# Designing a minibinder for the Actinomyces SUKH-4 immunity protein

The target is the SUKH-4 immunity protein of an Actinomyces toxin-antitoxin system.

Target sequence: MNVYVKCFEIPDRLRASLNPDECEVLEVDGIPFIDEYGAFSPLDGLRVDPSGHYLLFCESGIDSFVGIDLMSHHVIELLDPGRRPCFANSSLGQYVASFRAFTAGLPYTPHDIAPDDDTLGAAAQQFRSMIKDIDPRAAEGNTMWDEVSWDIANGDWQ

Starting binder sequence: MKKLRNLRAYELDDGTYVFRARFEDTLVEVYVNPEDVRAYVNGREYRLGDGLRVKIKRVGDRAKLTLEVEEYELSFYVPADLVNDKHDN

Folding the sequences together gives this model.
């Protein structure tokens, strides 16, 4: 499993739209990504969606993206630029912490063991508990991380 | 049967859940809403009773769907109110 960090160059025109903490994470600390599952891959550079509302940095799945809501400064996931976003995290810092909690558990049960639903369900619940400690709102129903927890329960992250 | 792992589940604006799984050059997509369940294998559509089989197991307020289409099997959880007995075949 290969977790890595990417720093992004922020165009001058976007700096006024971002908090200092967001700029620090994007430019200096970097955003974590994984290289192994075909998900949560970095974009080549920061991209504003067609609506102008979301600054995207990650491709989370097939035609789905993670970004910053430039008005609320929440982290969101959206499918195609024209659809309603799904809440991911209250802040970019909490997104990074949540992502690291997620990858620290990979693989969610070793694939050379035939896991049962109880084992996968327990792993999903443990992950949800970690997310709740980092960002209680991100552990609510119908968030990006809530759906990731169900993907863990389904065996998708083995 | 080849068991596929989906990358991400997401909800469309109308409440339809979409699942996508890729295996090499094959993309499998599944759409779930109360009215039907549809699957696409590289764009070719399959419907219940027409090349698509679905089993349902309810778990609290979610339902685990296990689908078979062509040589592929996939499973995922959806909100229980998106499925009904006519989906199970």
């Amino acid at each position: 499993m290969n977790v890595y960090v990417k720093c992004f160059e922020i165009p001058d025109r976007l700096r006024a739209s971002l908090n200092p903490d967001e700029c620090e994470v994007l430019e200096v600390d970097g955003i974590p990504f994984i290289d192994e599952y075909g998900a949560f891959s970095p974009l080549d550079g920061l991209r504003v969606d067609p609506s102008g509302h979301y600054l995207l940095f990650c491709e989370s799945g097939i035609d789905s993206f993670v970004g910053i809501d430039l008005m609320s400064h929440h982290v969101i996931e959206l499918l195609d630029p024209g659809r309603r976003p799904c809440f991911a995290n209250s802040s970019l810092g909490q997104y990074v912490a949540s992502f690291r909690a997620f990858t620290a558990g990979l693989p969610y049960t070793p694939h050379d063991i035939a896991p049962d639903d109880d084992t996968l369900g327990a792993a999903a619940q443990q992950f949800r508990s970690m997310i709740k400690d980092i960002d209680p709102r991100a552990a609510e129903g119908n968030t990006m991380w809530d759906e990731v927890s169900w993907d863990i329960a389904n065996g998708d992250w083995q | 049967m080849k068991k596929l792992r989906n990358l991400r589940a997401y909800e469309l604006d109308d409440g339809t859940y979409v699942f996508r799984a890729r295996f090499e050059d094959t993309l499998v997509e599944v759409y779930v809403n109360p009215e039907d369940v549809r699957a696409y294998v590289n764009g070719r559509e399959y419907r219940l009773g027409d090349g698509l089989r679905v089993k349902i197991k309810r778990v609290g307020d979610r339902a685990k769907l296990t689908l078979e289409v062509e040589e592929y099997e996939l499973s995922f959880y959806v909100p229980a109110d998106l499925v009904n007995d006519k989906h199970d075949n």

All structures and outcomes described here are computed predictions, not laboratory measurements.

## The target helix from E147 to N154

The first mutant of the starting binder combines R62K and Y77A. Binder R62 forms salt bridges with target D146 and E147 and rests on W150, while binder Y77 lies against target W150, A153 and N154. Predicted affinity decreases sharply, so the starting design remains the parent. No reliable complex emerges. Removing the tyrosine ring plausibly costs packing, although the lysine may contribute.

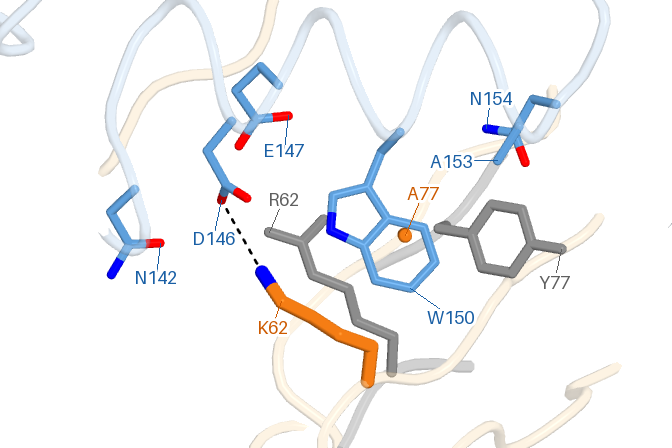
R62K and Y77A near target D146, E147, W150 and N154, with old side chains gray, new ones orange and target residues blue. Only one of the repeated predictions is pictured each time, with dashes for its possible hydrogen bonds; the text goes by what most predictions agree on, which may be fewer bonds.

Y17K replaces a hydrogen bond partner of target E147, and F76M changes a residue that grazes target N154. The mutant is predicted to bind better and becomes the parent. Binder K17 forms a salt bridge with target E147, while binder M76 stays peripheral. Charge pairing is a likely explanation, but neither mutation is tested alone.

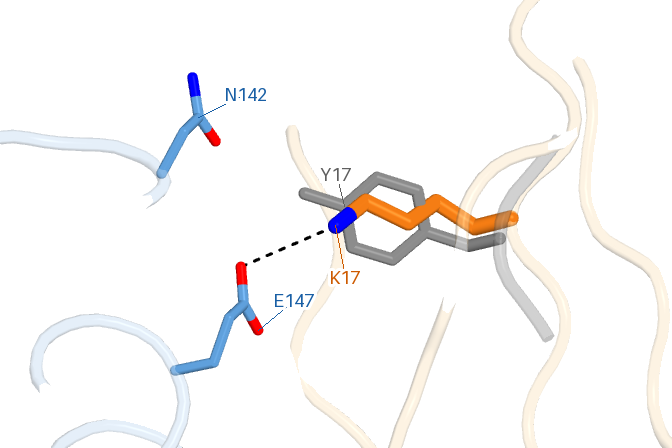
Y17K beside target N142 and E147.

## Target I62, N154 and nearby carboxylates

R8N and Y77M alter the arginine that pairs with target E77 and D151 and the tyrosine on the target helix. Together they are predicted to diminish binding, and the parent stays. Binder N8 hydrogen bonds to the backbone of target I62, and the methionine keeps target W150 and N154 but misses A153. Binder R5 and L7 also lose their packing. A neutral amide probably cannot replace arginine between carboxylates.

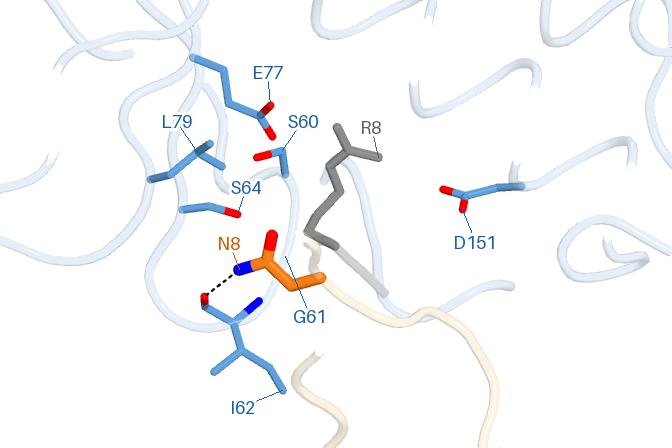
R8N among target I62, E77, L79 and D151.

In the N6L and R20K mutant, the original asparagine brushes target N154 and D156, and the arginine leans on target I62. Predicted affinity is essentially unchanged, and neither mutation is kept. Binder K20 retains the packing and adds salt bridges to target D63 and D80, while binder L6 skims target D156. Binder R5 leaves target Y37, which may offset the gain.

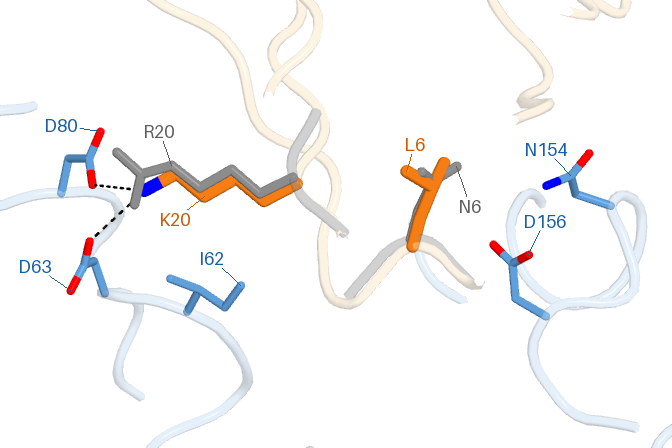
R20K and N6L with target I62, D63, D80, N154 and D156.

Next come R5T and S75L. Binder R5 lies against target Y37 and D156 and hydrogen bonds to the latter's backbone; binder S75 makes backbone and side-chain hydrogen bonds with target N154. The mutant is predicted to bind far worse and is discarded. Its placement on the target is uncertain, but leucine lacks serine's hydroxyl and threonine lacks arginine's reach, and either loss could matter.

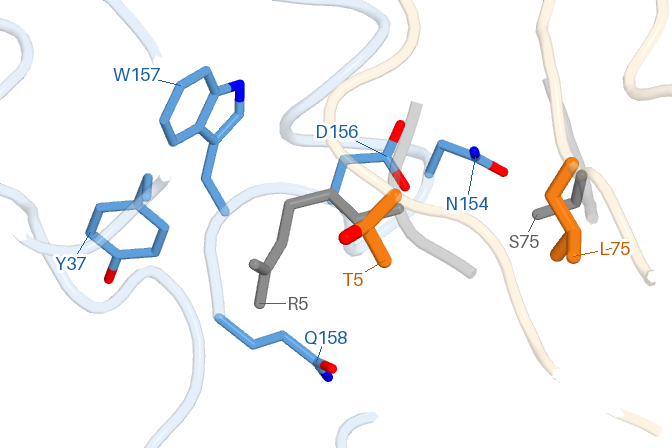
R5T and S75L near target Y37, N154 and D156.

R22L changes another residue resting on target I62, and M76T changes one at the fringe of target N154. The pair is predicted to leave binding about the same, so the parent is retained. Binder L22 has no lasting contact, T76 remains marginal, and R8 gains packing against target G61. The contact at binder position 22 appears dispensable.

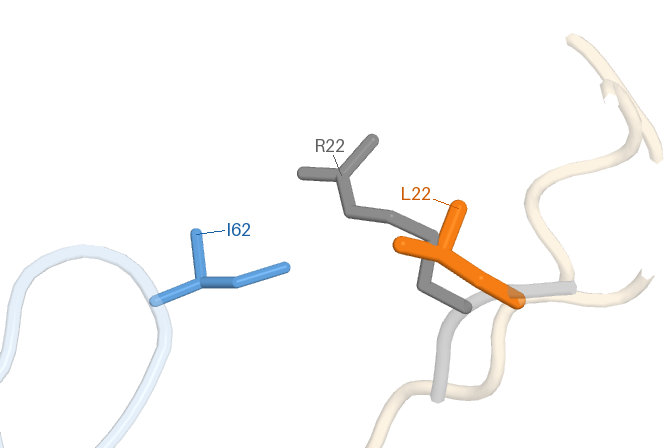
R22L beside target I62.

E11Q alters a glutamate that only grazes target R83, while Y77E replaces the ring lying on target W150, A153 and N154. Predicted affinity decreases, and the mutations are dropped. The new glutamate keeps those packing partners but sits near target D117. Repulsion between these acids may outweigh the gains elsewhere: binder R8 meets target G61, and binder M76 makes a backbone hydrogen bond to target N154.

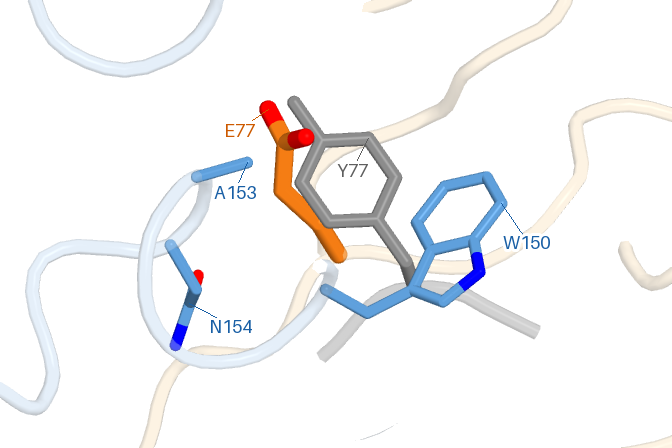
Y77E against target W150, A153 and N154.

A triple mutant carries R20K, R62H and L82R. In the parent, R20 touches target I62, R62 engages target D146, E147 and W150, and binder L82 has no stable partner. The combination is predicted to boost binding and becomes the new parent.

Binder K20 keeps its packing and adds a salt bridge to target D63. Binder H62 gives up the arginine's salt bridges but packs against and hydrogen bonds to target W150. Binder R82 skims target N142, and binder D13 now pairs with target R84. Since R20K brought no net gain alongside N6L, the other mutations may contribute, though none is isolated.

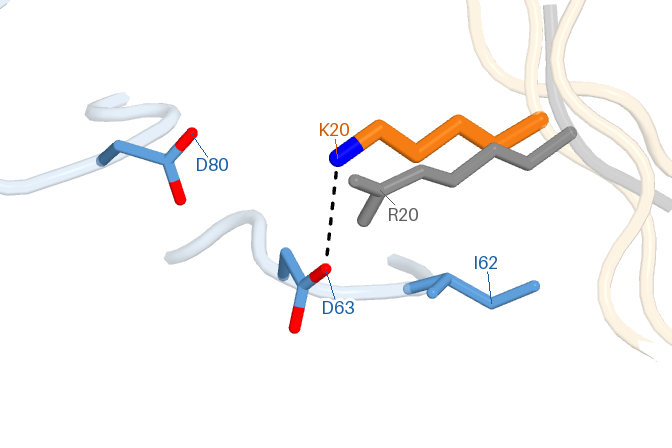
R20K near target I62, D63 and D80.

## The binder strands along the target surface

A9L and M76P change strand residues in only glancing contact with target E147 and N154, respectively. Predicted affinity decreases greatly, leaving the parent in place. Binder L9 now presses against target E147, but binder S75 loses its side-chain hydrogen bond to target N154. Proline restricts the backbone and has no amide hydrogen, so it may distort the strand that positions the serine.

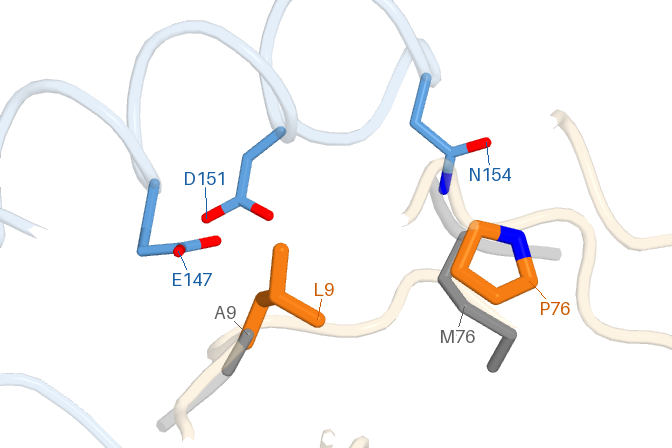
A9L and M76P with target E147, D151 and N154.

R5K, K17L and S75H all alter polar contacts: the arginine hydrogen bonds to the backbone of target G155, the lysine pairs with target E147, and the serine bonds to target N154. This mutant is predicted to bind much worse and is set aside. Binder K5 merely brushes the target, L17 has no steady partner, and H75 keeps only the backbone hydrogen bond. The accumulated polar losses probably explain the drop.

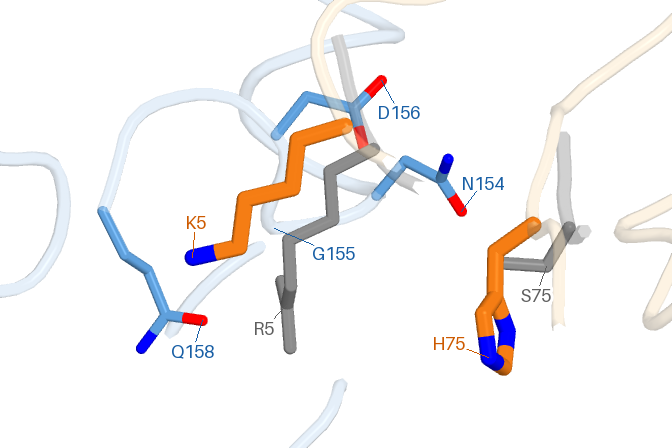
R5K and S75H near target N154, G155, D156 and Q158.

The mutations R8M, K20R and K64S each replace a basic residue. Binder R8 pairs with target E77 and D151, binder K20 with target D63 while touching I62, and binder K64 with target D117. They are predicted to diminish binding severely and are not kept. The methionine settles against target S64 and L79, the new arginine switches to target D80, and the serine makes no lasting contact. Stripping positive charge from this acidic interface is the likely cost.

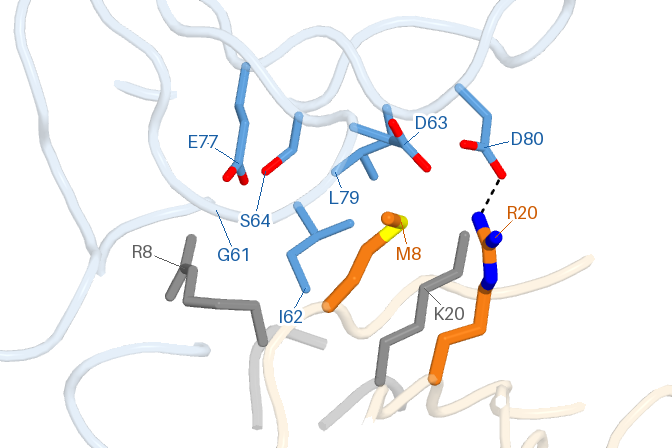
R8M and K20R among target D63, S64, E77, L79 and D80.

H62V and Y77W flank target W150, which the parent's histidine hydrogen bonds to and both original rings touch. Predicted affinity decreases, so the parent stands. The valine retains packing without the hydrogen bond. The tryptophan keeps the tyrosine's partners, reaches target D117 and bonds to the backbone of target A153, while binder K20 gains a salt bridge to target D80. These added contacts do not explain the result; losing the histidine's bond or accommodating a larger ring might.

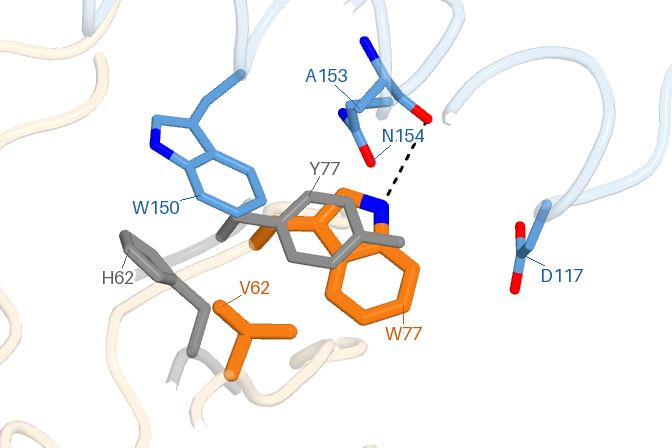
Y77W and H62V around target D117, W150, A153 and N154.

R8N now appears with M76W, replacing the arginine between target E77 and D151 and the methionine that skims target N154. The result is a large decrease in predicted affinity, and neither is carried forward. Binder N8 again bonds to the backbone of target I62, binder W76 remains peripheral, and binder L12 loses its packing on target R83. The missing salt bridges, common to both R8N mutants, are a probable cause.

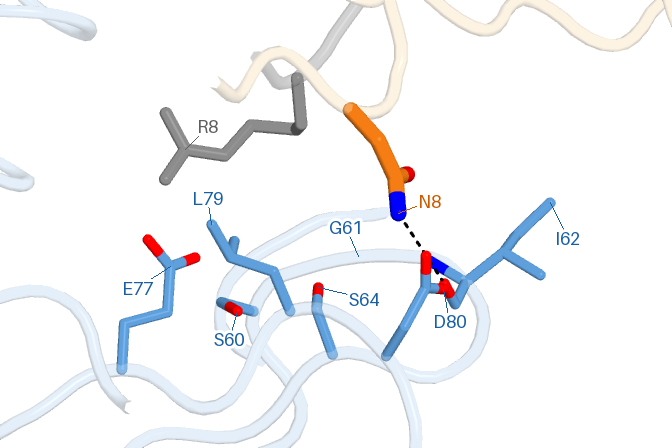
R8N near target I62, S64, E77 and L79.

K17F and S75T change the binder's salt bridge partner for target E147 and its hydrogen bond partner for target N154. The mutant is predicted to bind worse, and the parent is unchanged. Threonine preserves the serine's hydrogen bonds, whereas phenylalanine hardly contacts target E147. This points toward the lost charge pair, although a cost from threonine's extra methyl group cannot be excluded.

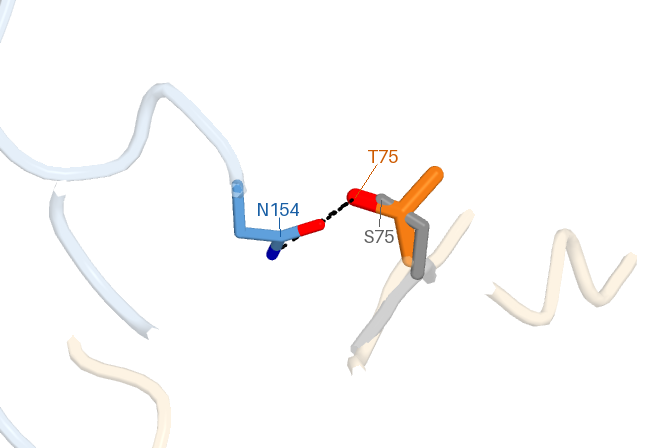
S75T beside target N154.

## Surfaces around target W150, I62 and D156

L27F enlarges a leucine resting on target I62, and H62I replaces the histidine bonded to target W150. Predicted affinity decreases steeply, and the pair is rejected. No dependable bound arrangement is available to inspect. Crowding by phenylalanine is one possibility, and isoleucine's inability to make a side-chain hydrogen bond is another.

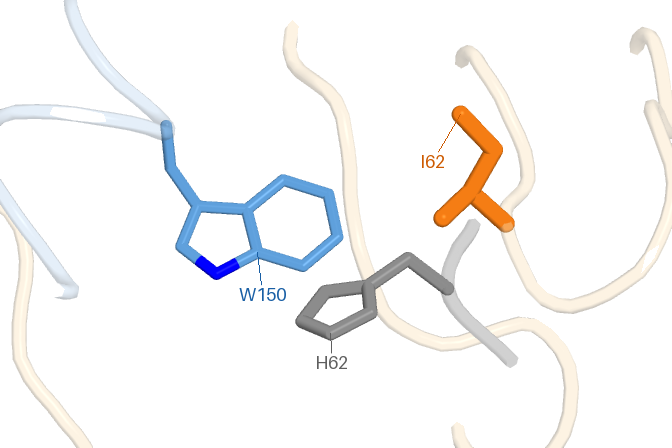
Binder mutation H62I beside target W150.

N6L, A9L and Y77R alter residues that lightly touch target D156 and E147, respectively, together with the tyrosine covering target W150, A153 and N154. The combination is predicted to bind far worse, so the parent remains. The binder cannot be placed with confidence. Flexible arginine may substitute poorly for the ring, but A9L also occurs in an earlier unfavorable mutant and may share responsibility.

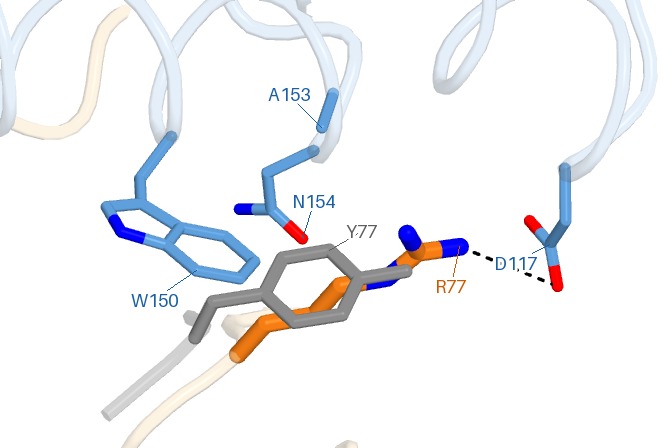
Y77R near target D117, W150, A153 and N154.

R8W and Y77L put hydrophobic side chains in place of the arginine paired with target E77 and D151 and the tyrosine on the target helix. The mutations are predicted to diminish binding greatly and are discarded. The modelled complex is too uncertain to assign contacts. Hydrophobic bulk presumably replaces neither the arginine's charge nor the tyrosine's flat shape.

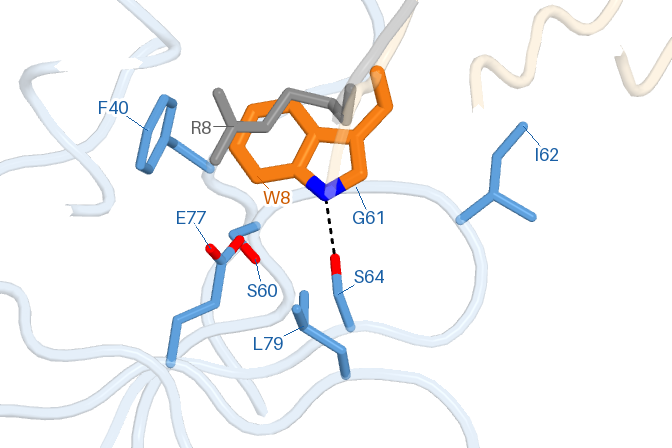
R8W among target F40, I62, E77 and L79.

L7G removes a loop side chain that grazes target D151, and F19K replaces a strand residue with no consistent target contact. Predicted affinity increases, and this mutant becomes the parent. Binder K19 forms a salt bridge with target D156, which the glycine just brushes, and binder D13 adds packing against target R84. Engaging another carboxylate plausibly helps, though glycine may also let the loop adjust.

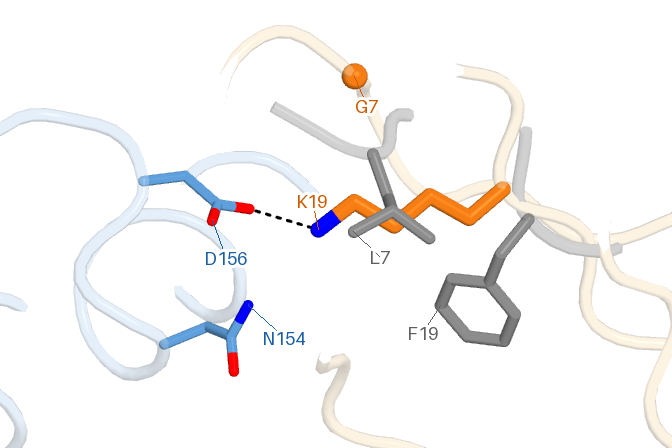
L7G and F19K near target N154 and D156.

## The interface as a whole

The best design carries L7G, Y17K, F19K, R20K, R62H, F76M and L82R. It is predicted to bind far better than the starting binder, and its interface is modelled with confidence.

Final binder sequence: MKKLRNGRAYELDDGTKVKKARFEDTLVEVYVNPEDVRAYVNGREYRLGDGLRVKIKRVGDHAKLTLEVEEYELSMYVPADRVNDKHDN

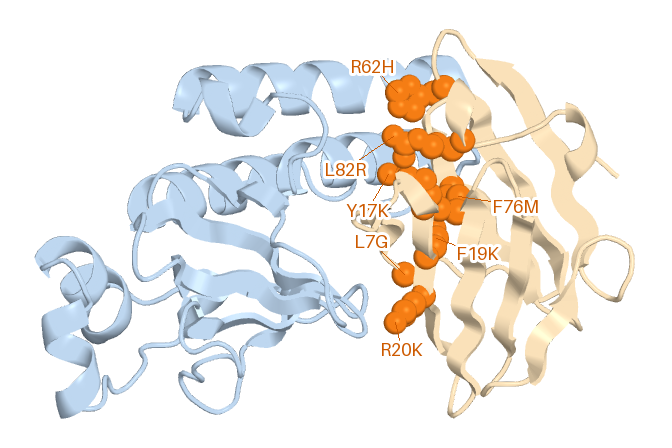
The whole final complex, with the target pale blue, the binder pale orange and side chains that differ from the start as orange spheres.

The predictions favor a binder that meets this target's carboxylates with well-placed positive charges. Arginine at binder position 8 pairs with target E77 and D151. Lysines at 17, 19 and 20 reach target E147, D156 and D63, respectively, and those at 57 and 64 share target D117. Extra salt bridges alone, however, do not guarantee higher predicted affinity.

Along the target helix, the favored binder residues are tyrosine at 77, spanning target W150, A153 and N154; histidine at 62, against target W150; and a small hydroxyl-bearing serine at 75, hydrogen bonded to target N154. In the final model, the histidine retains only its packing, and binder M76 adds a backbone hydrogen bond to target N154. Elsewhere, binder L27 and K20 cover target I62, binder Y10 rests on target L79, and binder D13 pairs with target R84.

The predictions disfavor neutral replacements for binder R8, hydrophobic residues at 17, branched aliphatic residues at 62, bulky residues at 75, proline at 76 and leucine at 9. Every mutant that replaces binder Y77 is also predicted to bind worse. Because all these mutations occur in combinations, each preference for a single position remains an inference.